Designing a minibinder against a DUF2384 protein

A lone glycine, with no side chain to cover the backbone, sat midway along a helical site on a DUF2384 domain-containing protein from Hyphomicrobiales. A 65-residue minibinder was modelled against this site. All structures and binding effects here were a prediction model's presumably reasonable guesses, not measurements.

Target: MSNLARKQTADNLRGRAGILAEAEAAALSGSALRLAPSRVKAALAPHFDANEIESVVAPHRTLQRRVARGEALTEDESDRAVRLARIADHAERVFGDSDKAGRWLRKPVPALHGRTPVELLQTETGARKVEDELIRIDHGIFG

Starting binder: MSAIEYLAEAVKYPGLSPETRRRAYDLLEVWGRGEGENNPEFYRALLETVQAIDREAEEAERRRQ

Co-folded model of the target and the binder:
């Protein structure tokens, strides 16, 4: 793997990793988490398109308004962004490759009853099912 | 990756202000001495430092484009 490819991979991880680090630090300090919309869009873009981000985090008009006004996301919006970041981060660790992780997130998965992981990330319960499946894949459960 | 592991990697990137880099190294030293775990003030300082690092890294990235 070339130095450029390794640097690009590290930069992508740093984007999501920064959001996850901020979320952890906020939780353990008892602070409210309010992420910048531009950071969320940049960090999630490698794995999620704008429609997917907007369907989970906040509607298009809301995100557009917050960017234009320099406003942070609410705590609830920020938590939903962390949900996406955590799942993308987990998928990358399981598959070892950003492109493979992205493809998996969009394909129908039999263990998820033919739904795609992206579809299930709309709710916290759905996200838990996606995470459970990633854990099973990571531990090498074979049929 | 934990927030402290993120901090240890993040200090290596160019574009950090001297102040932010110094704060990051100070936090890493405190953690290395075992004095940060279960300390809310440590995590508050960590949060502020991570936020500064991310802001400065994002600014450096945009200047390259």
């Amino acid at each position: 793997m070339s130095n450029l490819a390794r640097k690009q991979t590290a930069d992508n991880l740093r984007g999501r990793a920064g959001i996850l680090a901020e979320a952890e630090a906020a939780a353990l300090s008892g602070s409210a988490l309010r992420l910048a919309p531009s950071r969320v869009k940049a960090a999630l873009a490698p794995h999620f398109d704008a429609n997917e981000i907007e369907s989970v985090v906040a509607p298009h008009r809301t995100l557009q308004r917050r960017v234009a006004r320099g406003e942070a996301l609410t705590e609830d919006e920020s938590d939903r962004a962390v949900r996406l970041a955590r799942i993308a981060d987990h998928a990358e660790r399981v598959f070892g490759d950003s492109d493979k992780a992205g493809r998996w997130l969009r394909k129908p998965v039999p263990a998820l009853h033919g739904r795609t992981p992206v579809e299930l990330l709309q709710t916290e319960t759905g996200a838990r099912k996606v995470e459970d499946e990633l854990i099973r894949i990571d531990h090498g459960i074979f049929g | 990756m934990s927030a402290i592991e993120y901090l240890a990697e993040a200090v290596k990137y160019p574009g950090l202000s001297p102040e932010t880099r110094r704060r990051a190294y100070d936090l890493l030293e405190v953690w290395g001495r075992g004095e940060g775990e279960n300390n809310p003030e440590f995590y508050r300082a960590l949060l502020e430092t991570v936020q500064a690092i991310d802001r400065e890294a994002e600014e450096a990235e945009r200047r390259r484009q």

The binder's first and third helices faced the surface around that glycine, the target's Gly18. Each round made replacements in the baseline, the best design up to that point.

Round 1 tried Ala3→Arg + Arg44→Asn. Ala3 lay against target Ala21 and Glu24, hydrogen-bonding to the latter through its backbone, while Arg44 bonded to the backbone of target Ser29. Following these replacements, the binder was predicted to bind far less tightly. No reliable pose emerged, so contacts could not explain the loss.

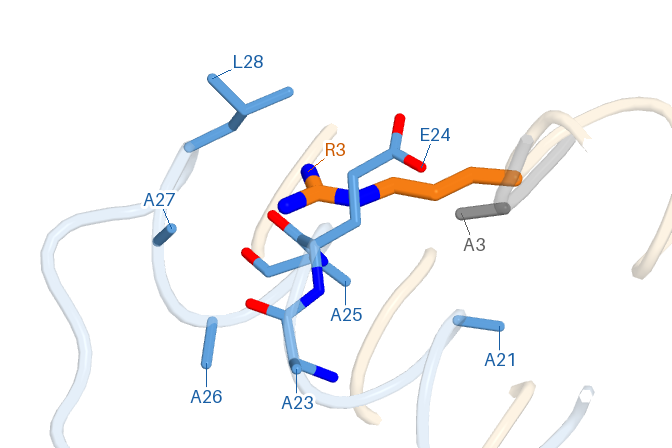
Ala3→Arg is overlaid on the earlier pose near target Ala21 and Glu24, with the old side chain gray, the new one orange and target residues blue. These views use one predicted model apiece and draw its polar contacts as dashes; the description keeps to bonds found in a majority of the models.

Round 2 tried Arg44→Lys, changing the residue bonded to target Ser29. The modelled binder held on about as tightly as the baseline. Lysine only grazed Ser29, suggesting that the hydrogen bond mattered little.

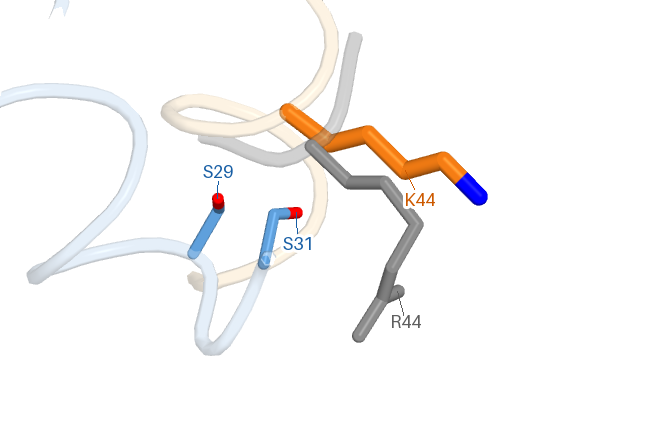
Arg44→Lys is shown beside target Ser29 and Ser31.

Round 3 combined Met1→Lys + Ala3→Arg. The binder's Met1 brushed target Ala17 and Glu24, and Ala3 rested on target Ala21 and Glu24. In short, binding was likely far worse. Again the binder could not be placed reliably. Arg3, shared with round 1, may have been too bulky, though it was never tested alone.

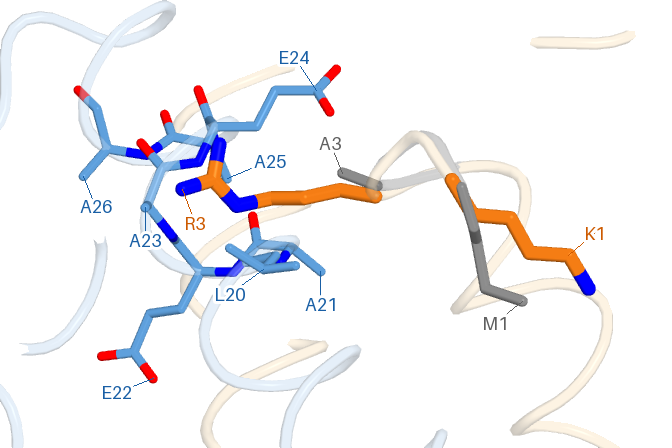
Met1→Lys + Ala3→Arg is overlaid on the earlier pose near target Leu20, Ala21 and Glu24.

Round 4 made Ala57→Val in the third helix, where alanine had no lasting contact with the target. The predicted affinity was higher, and this became the baseline. Valine reached target Ala10, Leu13 and Arg14, probably filling a gap with its branched, nonpolar side chain. The binder's Glu9 also gained contacts with target Thr9, Asn12 and Leu13.

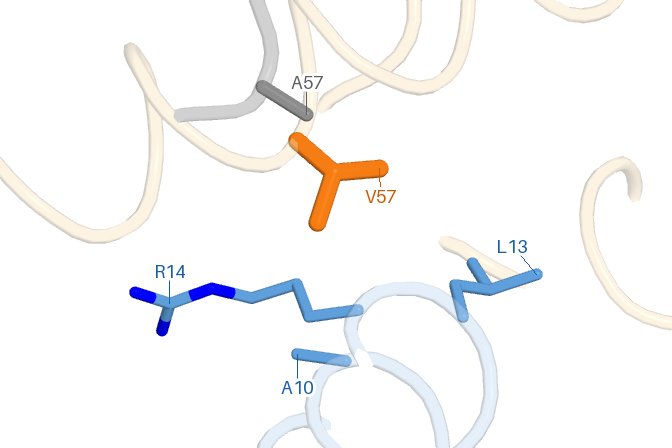
Ala57→Val is shown with target Ala10, Leu13 and Arg14.

Round 5 evaluated Met1→Ile, where methionine now rested on target Ala17. The result was computed to be about as tight a binder as the baseline. Isoleucine merely skimmed target Glu24, so this end of the chain seemed to contribute little.

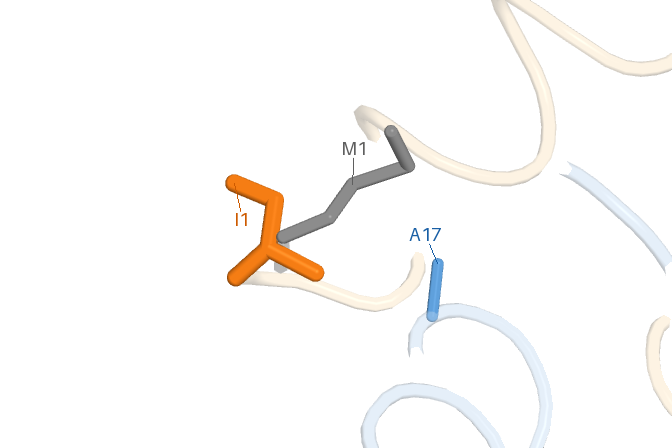
Met1→Ile is shown near target Ala17.

Round 6 tried Ala3→Ser, where alanine touched target Ala21 and bonded through its backbone to Glu24. This binder was expected to bind about as tightly as the baseline. Serine added hydrogen bonds to both target residues, perhaps only repaying the cost of taking its hydroxyl out of water.

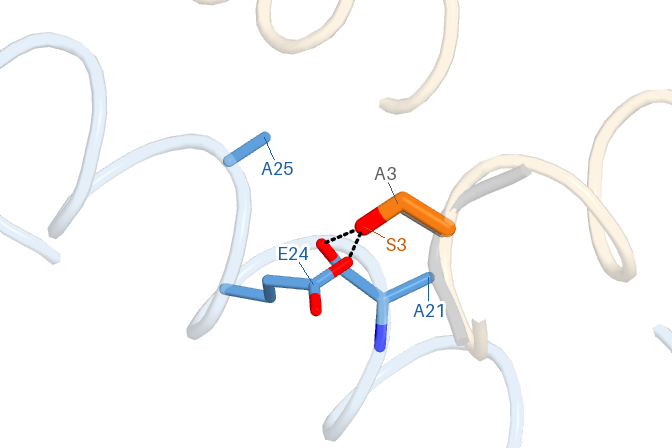
Ala3→Ser is shown with target Ala21, Glu24 and Ala25.

Round 7 combined Glu9→Leu + Asn39→Asp. Glu9 lay on target Thr9 and Leu13 and hydrogen-bonded to Asn12, while Asn39, in a binder loop, made no consistent contact. The modelled binder held on more tightly, and both replacements were carried forward. Leucine gave up the hydrogen bond but kept the packing, which plausibly suited a nonpolar side chain better. Asp39 still lacked steady contact, but its contribution could not be separated out.

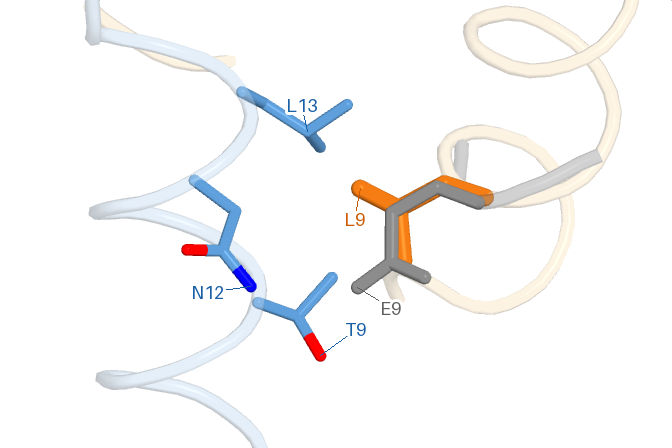
Glu9→Leu is shown with target Thr9, Asn12 and Leu13.

Round 8 paired Pro14→Val + Leu47→Arg. Pro14 touched target Met1 and Arg6, and Leu47 covered target Glu22, Ala25 and Ala26. The short version was likely much worse binding. Arg47 kept those neighbours, adding a salt bridge to Glu22 and a hydrogen bond to the backbone of target Ala32. However, Val14 only grazed target Leu13, and the binder's first helix lost contacts. Losing proline's rigidity or putting a charge against alanines could have been responsible.

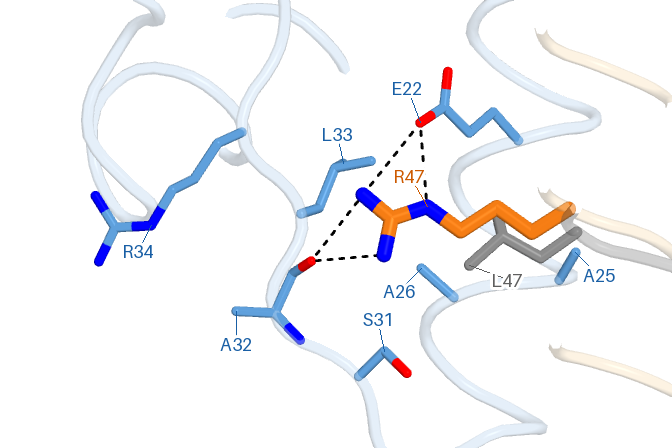
Leu47→Arg is shown with target Glu22, Ala25, Ala26 and Ala32.

Round 9 tried Tyr43→His + Glu61→His. Tyr43 leaned on target Leu28 and Ser29, while Glu61 formed a salt bridge with target Arg6 and touched Ala10 and Arg14. The computed affinity was lower. His43 kept its partners, but His61 retained only Arg14, making the lost salt bridge a plausible but unproven cause.

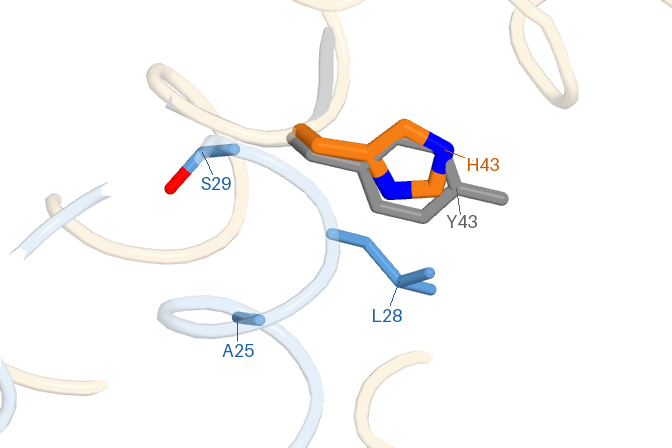
Tyr43→His is shown with target Ala25, Leu28 and Ser29.

Round 10 evaluated Ser2→Arg, where serine scarcely reached target Glu24. The result was predicted to be about as tight a binder as the baseline. Arginine formed a salt bridge with Glu24, but such pairs often add little at a flexible chain end.

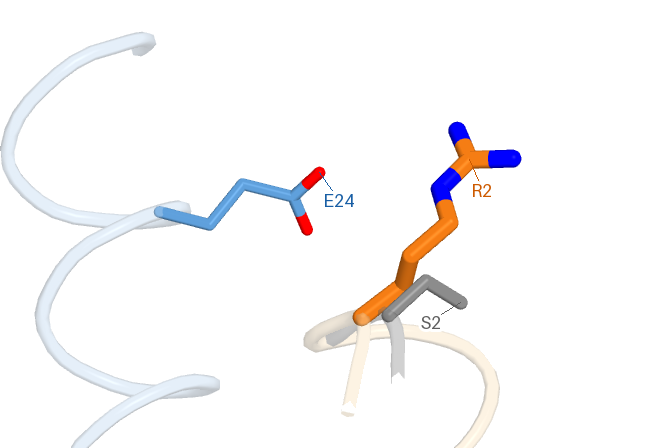
Ser2→Arg is shown beside target Glu24.

Round 11 made Glu61→Ala, replacing the glutamate that paired with target Arg6 and lay on Ala10 and Arg14. Following this replacement, the binder was expected to bind far less tightly. Alanine touched only Arg14, and the binder's Val57 lost contact with target Ala10. As histidine had hinted, this position probably needed a negative charge within reach of Arg6.

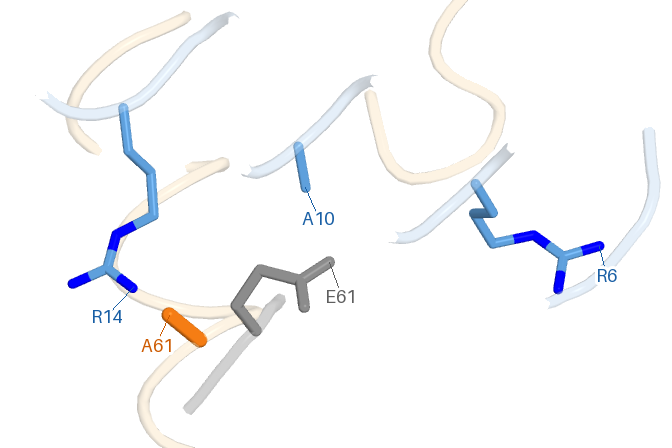
Glu61→Ala is shown with target Arg6, Ala10 and Arg14.

Round 12 tried Arg64→Gln, where the binder's arginine pressed against the like-charged target Arg6. The modelled binder held on about as tightly as the baseline. Glutamine kept the contact without the charge, so the repulsion had probably been mild.

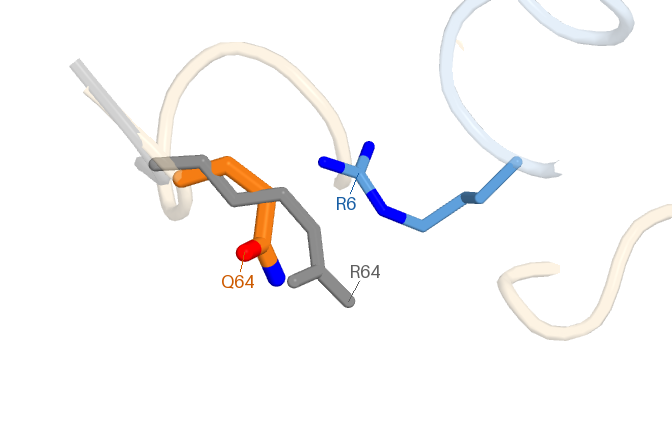
Arg64→Gln is shown beside target Arg6.

Round 13 made Arg64→Trp at the same contact with target Arg6. In brief, there was likely no change in binding. Tryptophan also lay on Arg6, while the binder's Glu61 lost its packing against target Arg14. A large ring apparently offered no net benefit.

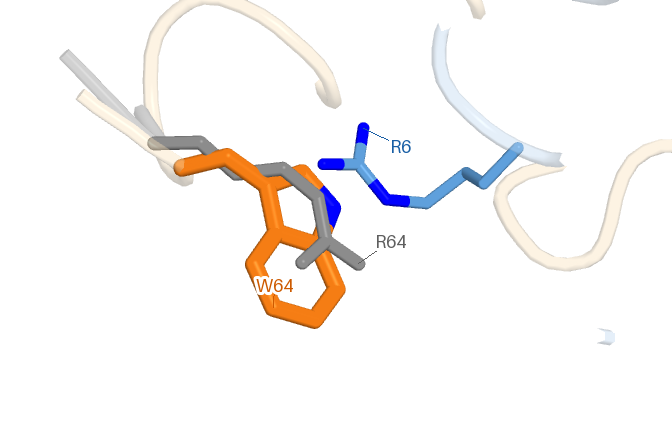
Arg64→Trp is shown beside target Arg6.

Round 14 tried Ala3→Val, returning to the alanine beside target Ala21 and Glu24. The predicted affinity was about the same. Valine kept the backbone hydrogen bond and added packing against Glu24, while the binder's Leu46 and Glu61 lost some contact. The position seemed to tolerate modest growth without rewarding it.

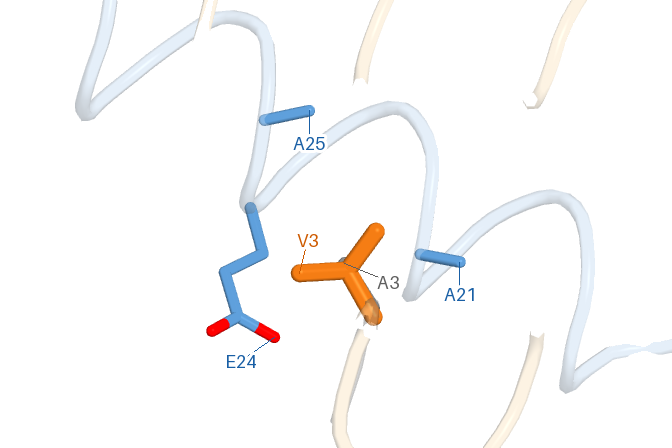
Ala3→Val is shown with target Ala21, Glu24 and Ala25.

Round 15 made Tyr6→Ala. The tyrosine spread across target Leu13, Ala17, Gly18 and Ala21 and hydrogen-bonded to the backbone of Leu13. The result was computed to be a far looser binder. Alanine hardly reached Leu13 and Ala21, and the binder's Tyr13 and Val50 lost contacts too. The ring had probably filled the hollow left by the target's glycine and alanines.

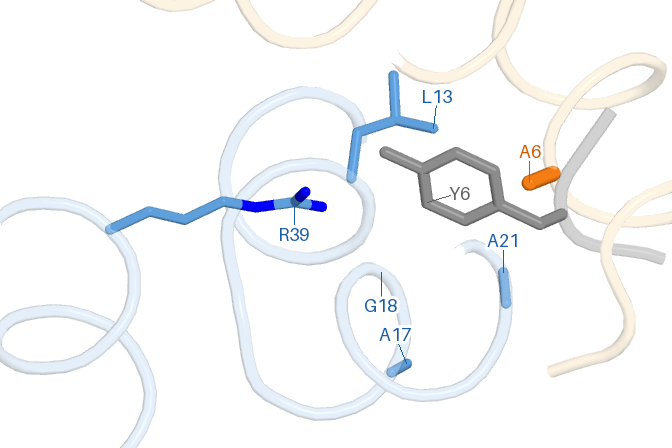
Tyr6→Ala is shown with target Leu13, Ala17, Gly18 and Ala21.

Round 16 tried Leu46→Arg, where leucine sat on target Ala25. This binder was predicted to bind far less tightly. Arginine kept that contact and gained a salt bridge to target Glu24, so the contacts did not explain the loss. Partly burying a charge may have been costly.

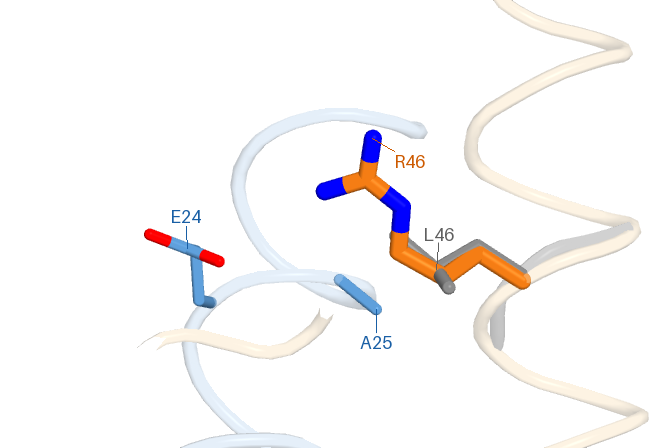
Leu46→Arg is shown with target Glu24 and Ala25.

Round 17 made Tyr6→His, exchanging the ring that covered the target from Leu13 to Ala21. The modelled binder held on more loosely than the baseline. Histidine touched Leu13 and Ala21 but lost Ala17, Gly18 and the hydrogen bond. The smaller ring seemed to do only part of tyrosine's job, consistent with a milder loss than alanine's.

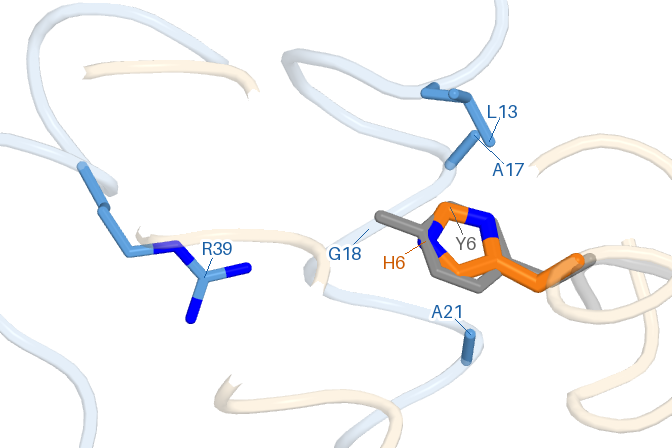
Tyr6→His is shown with target Leu13, Ala17, Gly18 and Ala21.

Round 18 combined Leu46→Lys + Arg64→His, at residues touching target Ala25 and Arg6, respectively. Put briefly, binding was likely far worse. Lysine only brushed Ala25, while histidine stayed on Arg6. Lys46 was the likelier cause, since arginine there had also fared badly and position 64 had tolerated other replacements.

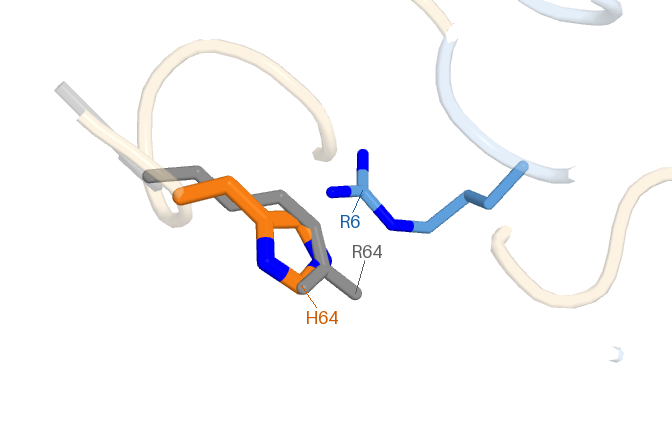
Arg64→His is shown beside target Arg6.

Round 19 tried Asp54→Tyr, where aspartate formed a salt bridge with target Arg39. The predicted affinity was higher, and the replacement was kept. Tyrosine lost the bridge but lay against both target Arg14 and Arg39, and the binder's Glu58 gained packing on Arg14. Aromatic rings sit well against arginine's flat, charged end, which may have outweighed the lost ion pair.

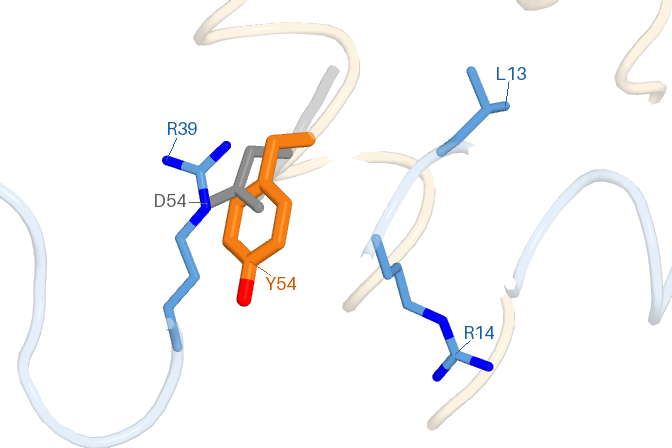
Asp54→Tyr is shown with target Leu13, Arg14 and Arg39.

That design was the best overall. It carried Glu9→Leu + Asn39→Asp + Asp54→Tyr + Ala57→Val and was predicted to bind far better than the start, with a confidently modelled interface.

Final binder: MSAIEYLALAVKYPGLSPETRRRAYDLLEVWGRGEGENDPEFYRALLETVQAIYREVEEAERRRQ

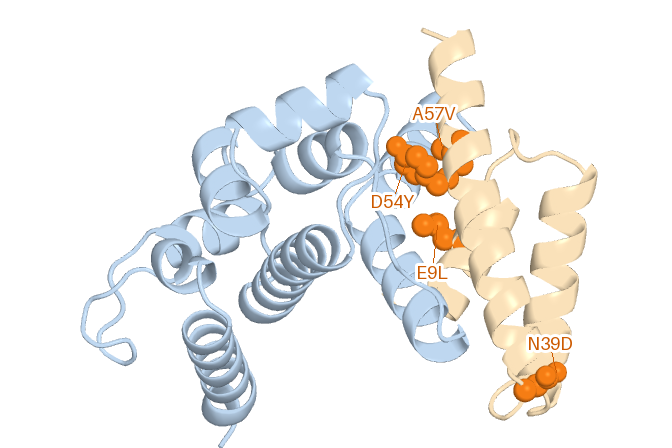
The final complex is shown with the target pale blue, the binder pale orange and the side chains that differ from the start as orange spheres.

For this target, the predictions favored close, largely nonpolar packing along the alanine-rich helical site. On the binder, that meant tyrosine at position 6 over target Gly18, valine at 57 against target Ala10, Leu13 and Arg14, and leucine at 46 on target Ala25. Leucines at binder positions 9 and 47 fitted the pattern, though both were tested only in paired replacements. The target's arginines were best met by binder Tyr54 against Arg14 and Arg39, and by binder Glu61 paired with Arg6.

Binder positions 1, 2, 44 and 64 were indifferent to the single replacements tried, and position 3 accepted alanine, serine or valine. The predictions argued against shrinking Tyr6, removing the charge of Glu61 or putting a positive residue at 46, and less certainly against arginine at 3 or 47. No variant that added a salt bridge to target Glu22 or Glu24 improved predicted binding.